# Shaping a minibinder against the Vsr endonuclease

The target is the DNA mismatch endonuclease Vsr from Chryseobacterium.

Target sequence: MTNPNKHNSRSYIMSMIKGRNTRPELLVRKFLHAKGLRYRLHPKKLAGKPNIYLSKYGVVVEVRGCFWHGHENCSLFILPKTNRAWWAKKIKQTKERDYKNEIILLSQKIKTIVVWECSLGNNCREQTLEELYIEIINSLNTSL

Starting binder sequence: SIPELERRFSYLLKIFLKLIKAGLESSREYKKVFMKLLKVAGTLEIEYEKAEAKKTGKSHHNQ

Predicted structure:
């Protein structure tokens, strides 16, 4: 515990890259709250340990960093030239885990709605969030 | 070196967080700093992995 900055740096690096507890996720959480949607943080039994779970709708909202989750055809998903094989492996592992978790949740009647960080840019965030809201509301009609 | 990489990581992270706070997530500067941050982060993680293996590496030749 005498050098928390070193351990915090490693954990913080991965947190920043993975997009958890970042500005995009906080934007989504603030929007959902403002719309009066109730969600739970850190539900203990769900695959992938999602931060945003709307149990009434059977929906998990996952805010993904475009780099770490390998958002195809996205300008934010470009592998560095340095350590490309290492990065490609890390991204592949993340995508495999994402898919596995989505399938497990679906088997439990829980839909995953993905919100990519690039869709929350200043020019498009309002439309993205309104579309998210509609998709959540519509999920009540299809899977419960 | 790890100390040099850690100093560079901390410097780049400070700039990166300023850009996030300013709402500049789609700017050219944000993308450039993010790519530099990834380069340093990946190199750091590889160097940490090497250092951990060296500390525990008495049996690695026997794989």
């Amino acid at each position: 515990m005498t050098n928390p900055n070193k351990h915090n740096s490693r954990s913080y690096i991965m947190s920043m890259i993975k997009g958890r507890n970042t500005r995009p996720e906080l934007l989504v959480r603030k929007f959902l709250h403002a719309k009066g949607l109730r969600y739970r943080l850190h539900p203990k039994k769900l695959a992938g340990k999602p931060n945003i779970y709307l149990s009434k709708y059977g929906v998990v909202v996952e805010v993904r960093g475009c780099f770490w989750h390998g958002h195809e055809n996205c300008s934010l998903f470009i592998l560095p030239k340095t350590n490309r094989a290492w990065w490609a492996k890390k991204i592949k592992q993340t995508k495999e885990r994402d898919y596995k978790n989505e399938i497990i949740l679906l088997s439990q009647k829980i839909k995953t709605i993905v919100v990519w960080e690039c869709s929350l840019g200043n020019n498009c965030r309002e439309q993205t969030l309104e579309e998210l809201y509609i998709e959540i509301i519509n999920s009540l009609n299809t899977s419960l | 070196s790890i100390p040099e990489l850690e100093r560079r990581f901390s410097y780049l992270l400070k700039i990166f967080l300023k850009l996030i706070k300013a709402g500049l997530e789609s700017s050219r500067e944000y993308k450039k700093v993010f790519m530099k941050l990834l380069k340093v982060a990946g190199t750091l993680e590889i160097e940490y992995e090497k250092a951990e293996a060296k500390k525990t590496g008495k049996s690695h030749h026997n794989q």

All structures and binding effects described here are computed predictions, not experimental measurements.

## The second helix and the loop before it

The first variant changes the binder's second helix: F to V at position 34 and L to F at position 44. In the parent, meaning the best design so far, F34 rests against target F67 and L44 grazes target I13.

The calculation strongly disfavors the pair and cannot place the binder reliably. Losing an aromatic contact or adding bulk at 44 could be responsible, and the starting design remains the parent.

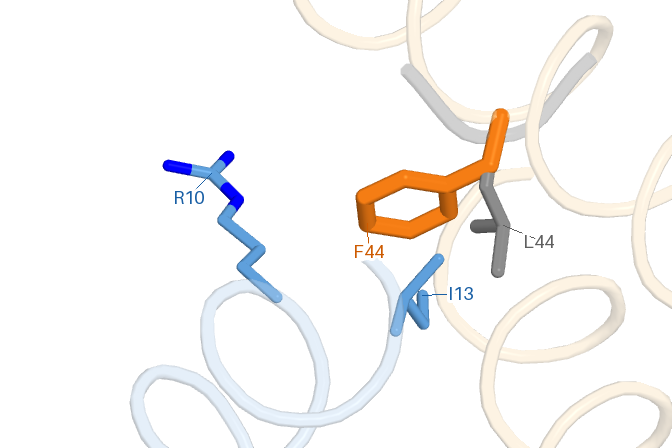
L to F at position 44, overlaid on the parent's pose near target R10 and I13, with the old side chain gray, the new one orange and target residues blue. These views use one predicted model apiece and draw its polar contacts as dashes; the discussion ignores those that don't recur across predictions.

Next comes S to W at position 26, in the loop between the binder's helices, where serine makes no lasting contact with the target.

The modelled interface improves greatly, and this variant becomes the parent. W26 lies against target P24, L76 and E117, while binder K31 gains a hydrogen bond to target S75 and binder F34 reaches target R20. The broad ring probably covers surface that serine leaves exposed.

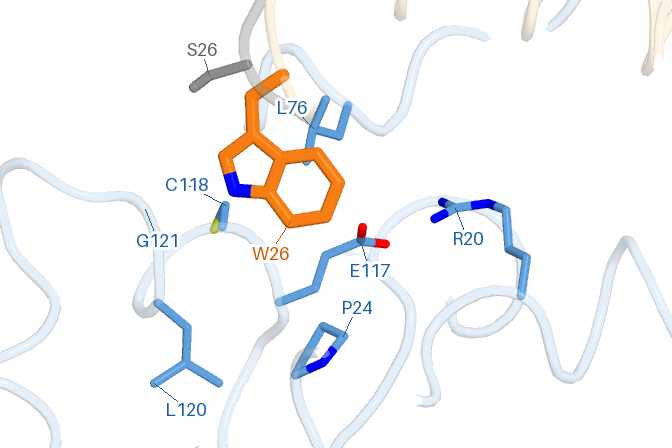
S to W at position 26, with target residues including P24, L76 and E117.

W to N at position 26 is then paired with E to V at position 45. This replaces the ring lying on target P24, L76 and E117, plus a second-helix glutamate that forms a salt bridge with target R10 and touches M14 and W86.

The variant underperforms badly in silico and is dropped. With no dependable structure, the costs of losing the ring and the charge cannot be separated.

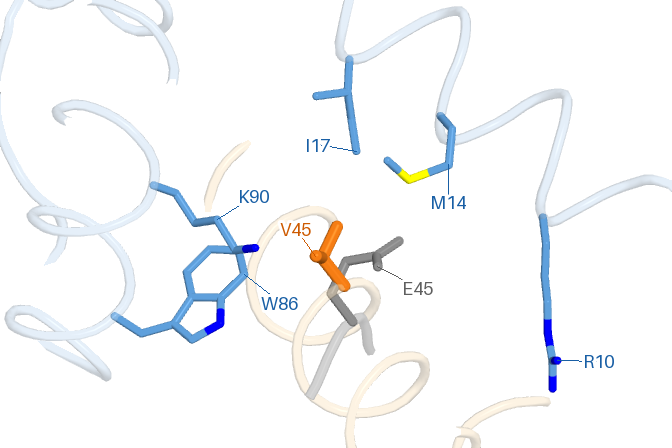
E to V at position 45, with target residues including R10, M14 and W86.

## Around target F67 and W87

A single mutation, L to A at position 38, shortens a second-helix side chain nestled among target I17, F67, P80 and W87.

The modelled interaction gets much weaker, so leucine stays. Alanine reaches only target F67, and the contacts of binder W26 rearrange. A methyl group appears too small to fill this hydrophobic pocket.

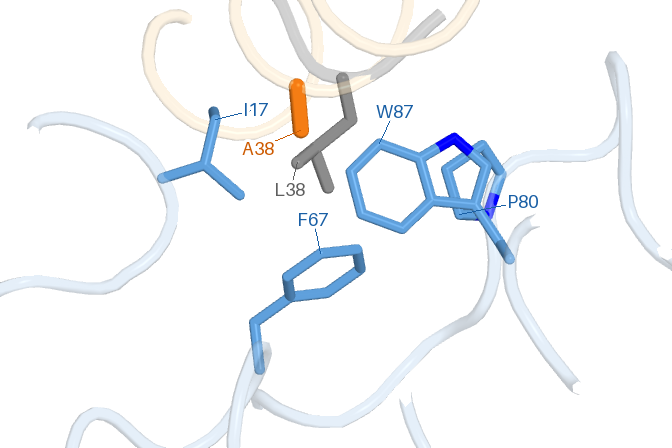
L to A at position 38, among target I17, F67, P80 and W87.

Another variant enlarges two second-helix residues: F to Y at position 34 and I to W at position 46. F34 contacts target R20 and F67, while I46 meets target N83 and W86.

This combination is heavily disfavored by the calculation and is discarded. No trustworthy bound arrangement emerges. Burying tyrosine's hydroxyl may be costly, or tryptophan may not fit.

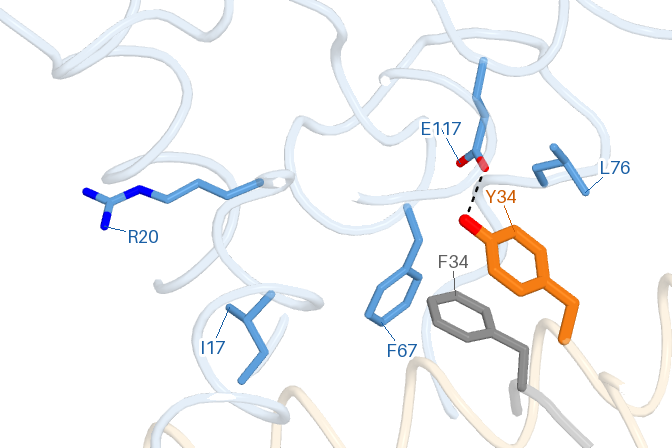
F to Y at position 34, with target residues including I17, R20 and F67.

F to Y at position 9 comes together with L to K at position 38. F9, on the first helix, touches target I13, and L38 occupies the target pocket around F67 and W87.

In silico, the variant falls far behind the parent, which is retained. Its placement is uncertain, but a charge in that greasy pocket is a likely problem, consistent with the alanine result. The tyrosine may also contribute.

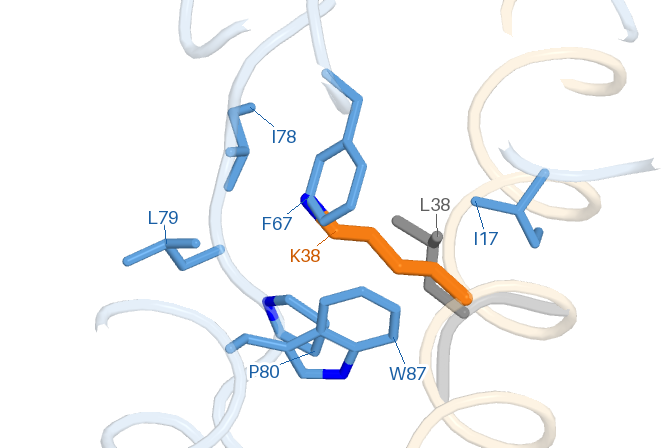
L to K at position 38, overlaid on the parent's pose near target I17, F67, P80 and W87.

## Along both helices

The next mutations are L to I at position 13 and R to K at position 28. Binder L13, on the first helix, leans on target Y12 and M16. R28, early in the second helix, has no regular partner on the target.

The variant outperforms its parent in silico, and both mutations carry forward. Binder I13 keeps only target M16, but binder F9 gains target M16 and I17, and binder F16 also reaches I17. Closer seating of the first helix may outweigh the losses: W26's packing against target L76 and E117, and K31's hydrogen bond to target S75. Neither mutation can be credited alone.

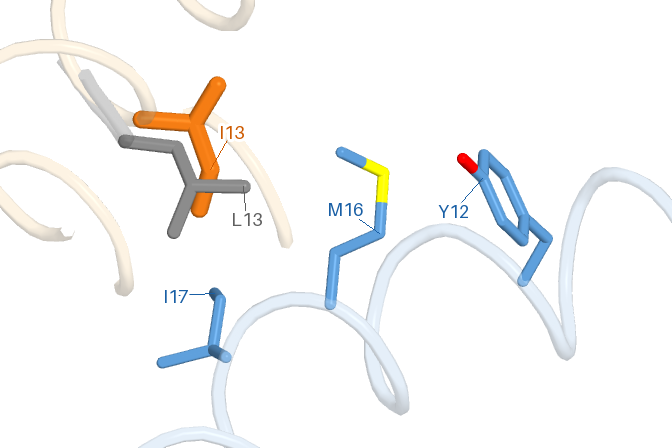
L to I at binder position 13, beside target Y12, M16 and I17.

F to I at position 34 is combined with E to L at position 49. F34 now sits among target I17, F67 and W68, and E49, farther along the second helix, touches target R10.

The modelled interface deteriorates sharply, leaving no credible docking geometry, and the parent stands. Isoleucine may be a poor substitute for a flat ring, and leucine cannot complement arginine's charge.

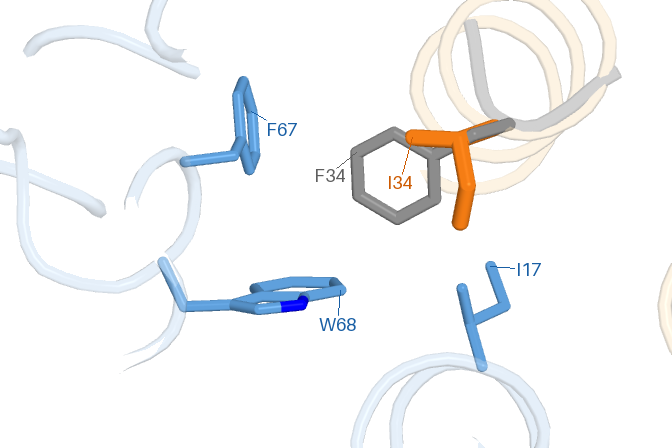
F to I at position 34, overlaid on the parent's pose with target I17, F67 and W68.

## From the target's L76 loop to its M14 helix

Two more second-helix mutations follow: K to H at position 31 and K to E at position 39. K31 lies against target L76, while K39 only brushes target P80 and T82.

The calculation favors this variant, making it the parent. H31 keeps the L76 contact, and E39 settles against target P80 and hydrogen-bonds to the backbone of K81, although binder M35 loses target I78. The new bond, or less positive charge near target K81, could explain the pair's advantage.

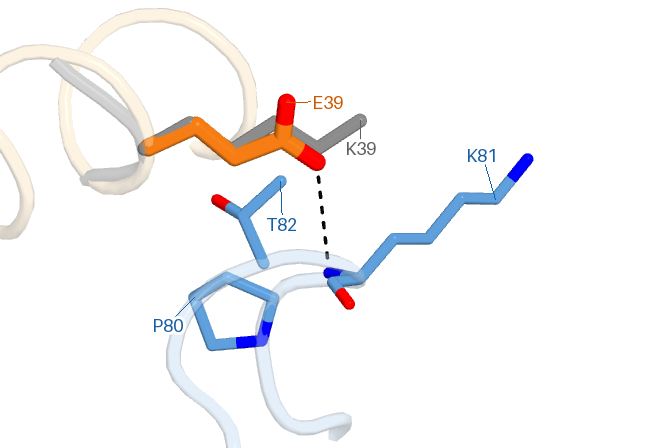
K to E at position 39, beside target P80, K81 and T82.

H to V at position 31 is tested with A to W at position 41. H31 touches target L76, and A41, in the middle of the second helix, faces target M14.

The modelled interaction becomes far weaker, and neither mutation is kept. V31 loses L76, and although W41 still meets M14, the binder shifts and its F9 trades target I13, M16 and I17 for R10. Tryptophan plausibly needs more room than this site offers.

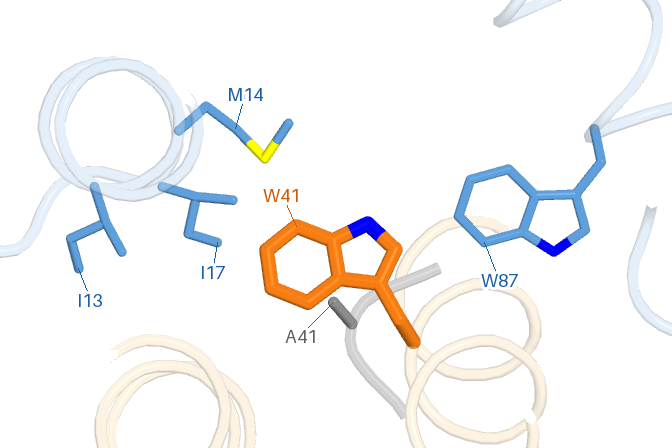
A to W at position 41, with target I13, M14, I17 and W87.

The next variant carries E to I at position 6 and G to M at position 42. E6, on the first helix, has no persistent target contact. G42, on the second, just skims target M14, N83, W86 and W87.

It underperforms by a wide margin in silico and is set aside. No convincing complex is predicted. Glycine may allow a close approach that methionine blocks, though an effect from position 6 cannot be excluded.

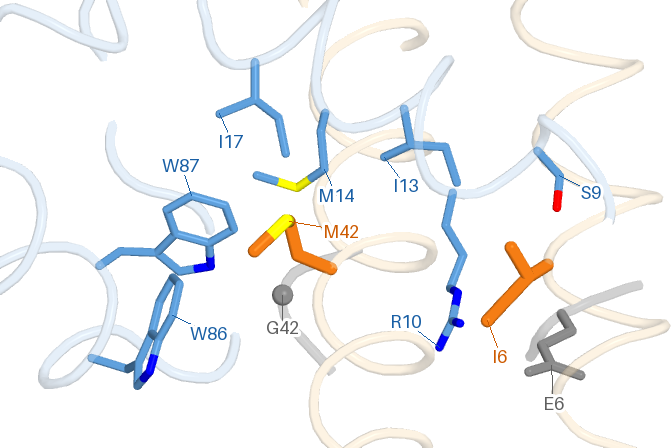
G to M at position 42 and E to I at position 6, with target residues including R10, M14, W86 and W87.

## The edges near target R23 and R10

G to W at position 23 accompanies E to S at position 39. G23, in the binder's loop, lightly contacts target R23, and E39 engages target P80 and the K81 backbone.

The calculation strongly disfavors the result, so the parent is unchanged. The binding geometry is unresolved. The loop may need glycine's flexibility, or serine may be too short to reach K81.

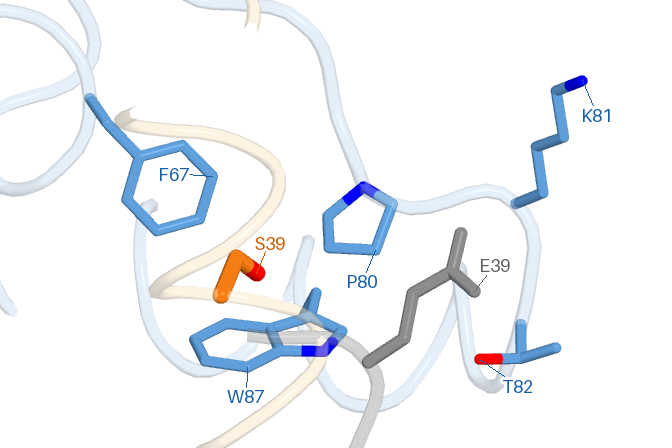
E to S at position 39, overlaid on the parent's pose near target P80, K81 and T82.

Another pairing is H to N at position 31 and E to Y at position 49. In the parent, H31 meets target L76 and E49 forms a salt bridge with target R10.

The modelled interface deteriorates, and the variant is not kept. N31 scarcely reaches L76 and Y49 finds no stable partner. These losses probably outweigh a new hydrogen bond from binder E39 to the backbone of target T82.

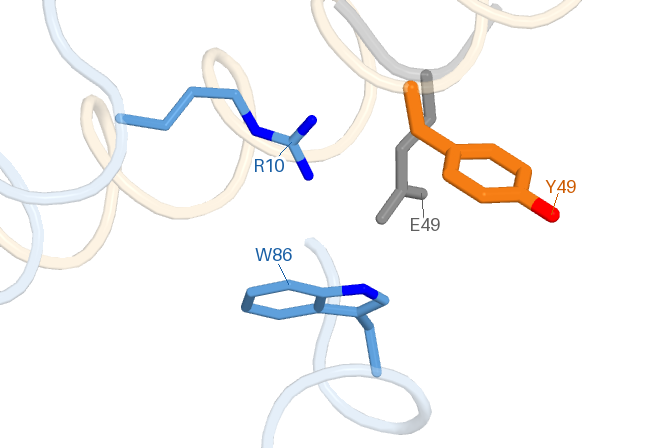
E to Y at position 49, near target R10 and W86.

G to D at position 23 is joined by F to I at position 34. The glycine sits at the fringe of target R23, and the phenylalanine contacts target I17, F67 and W68.

Here the modelled interaction gets much weaker, and both mutations are dropped. D23 does form a salt bridge with target R23, but I34 disengages and the binder moves, pulling its F9 and F16 off target I17. An added charge pair seemingly cannot compensate for disrupted hydrophobic packing.

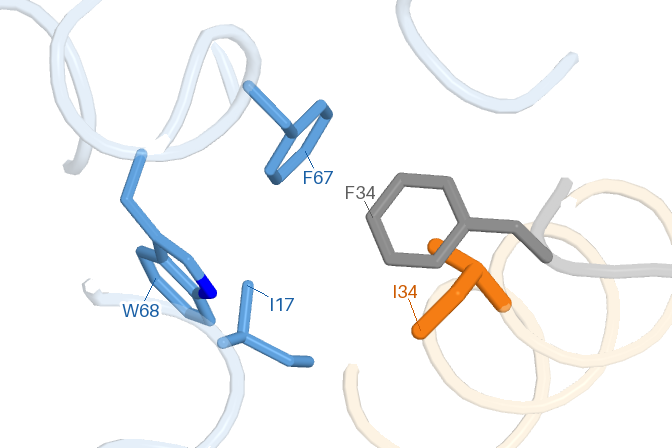
F to I at position 34, with target I17, F67 and W68.

## The helix faces and their connecting loop

L to M at position 44 alters a second-helix residue that only grazes target I13.

The variant underperforms in silico, so leucine remains. M44 holds no consistent contact, and the binder shifts, again separating its F9 and F16 from target I17. Direct contacts explain little here, but leucine may help position the binder's own helices.

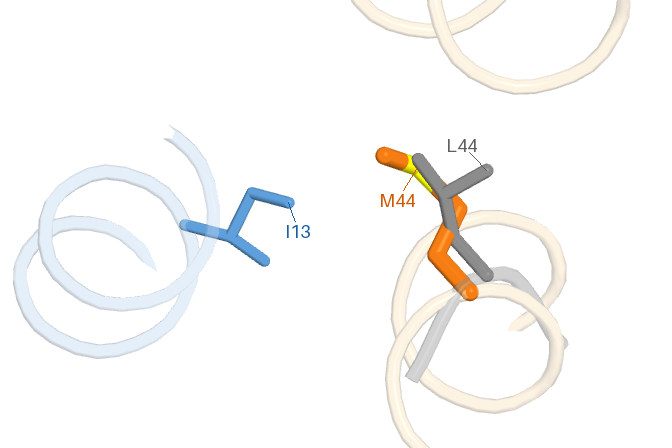
L to M at position 44, beside target I13.

W to G at position 26 comes with H to R at position 31. In this parent, W26 touches target R23, P24, L27, L120 and G121 and hydrogen-bonds to the E117 backbone. H31 contacts target L76.

The modelled interaction is essentially unchanged, and the parent stays. G26 loses the ring's contacts, R31 keeps L76, and binder Y48 picks up target H7. The contacts do not readily explain the tie. Arginine may compensate, or tryptophan may matter less in this background than when it was introduced.

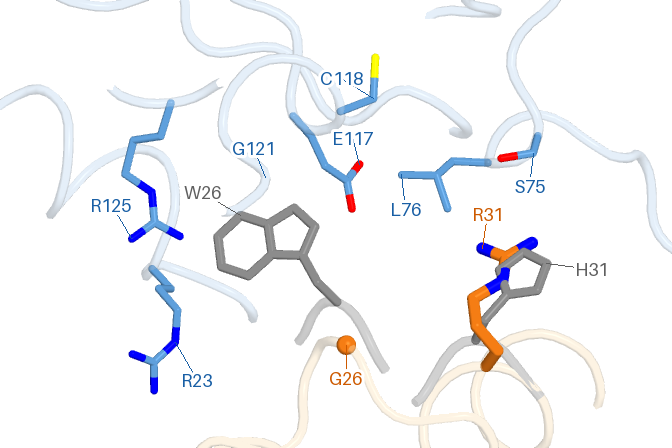
W to G at position 26 and H to R at position 31, with target residues including R23, L76 and E117.

I to F at position 20 is paired with F to M at position 34. Binder I20, late in the first helix, rests on target R20, while F34 meets target I17, F67 and W68.

The modelled interface deteriorates severely, and the pair is rejected. In the shifted complex, binder F20 touches target M16 and M34 keeps only target I17. Losing the aromatic contacts is a plausible cause, though extra bulk at 20 could also displace the binder.

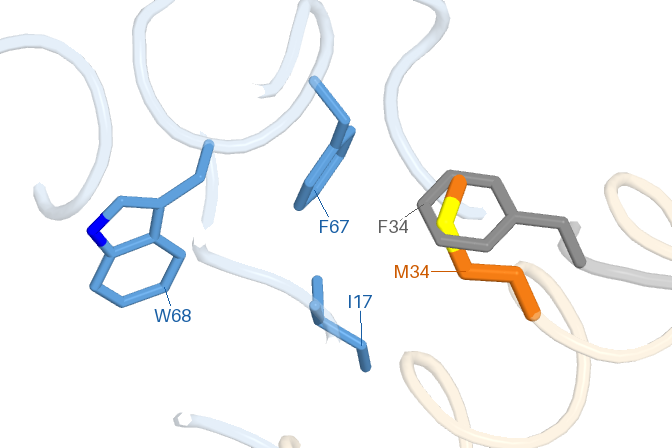
F to M at position 34, with target I17, F67 and W68.

E to P at position 39 replaces the glutamate that lies against target P80 and bonds to the K81 backbone.

The calculation has no clear preference, and the parent is retained. Proline preserves the P80 contact without the hydrogen bond, while binder M35 moves from target P80 to I78. This suggests that the bond is dispensable.

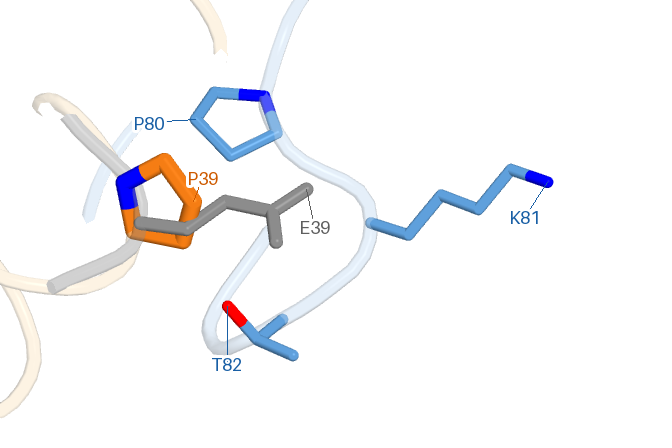
E to P at position 39, beside target P80, K81 and T82.

## The whole interface

The best design overall is: SIPELERRFSYLIKIFLKLIKAGLEWSKEYHKVFMKLLEVAGTLEIEYEKAEAKKTGKSHHNQ

It far outperforms the start in silico and has a confidently predicted interface. It carries L to I at position 13, S to W at position 26, R to K at position 28, K to H at position 31 and K to E at position 39.

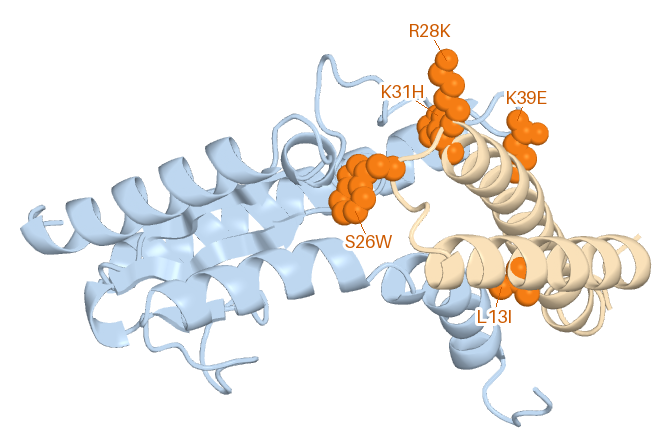
The final complex, with the target pale blue, the binder pale orange and side chains that differ from the start shown as orange spheres.

Against Vsr, the predictions favor a hydrophobic center: binder L38 against target F67, W68, P80 and W87, and binder F34 against target I17, F67 and W68. A single mutation demonstrates leucine's value in the model. Every replacement of F34 fares much worse, though always alongside another mutation. On the first helix, nonpolar F9, I13 and F16 cover the target's I13, M16 and I17 patch.

Around that center, the favored design places glutamates at binder positions 45 and 49 near target R10, and a side chain at 31 that reaches target L76, as histidine does. Tryptophan at 26 is strongly preferred to serine, yet glycine there ties when paired with arginine at 31. Position 39 accepts glutamate or proline against target P80.

The predictions argue against shrinking binder L38 or swapping L44 for methionine. Paired mutations also suggest avoiding a charge at 38, the loss of either glutamate near target R10, and large side chains at 41 and 42, where alanine and glycine appear to let the helix lie close to the target.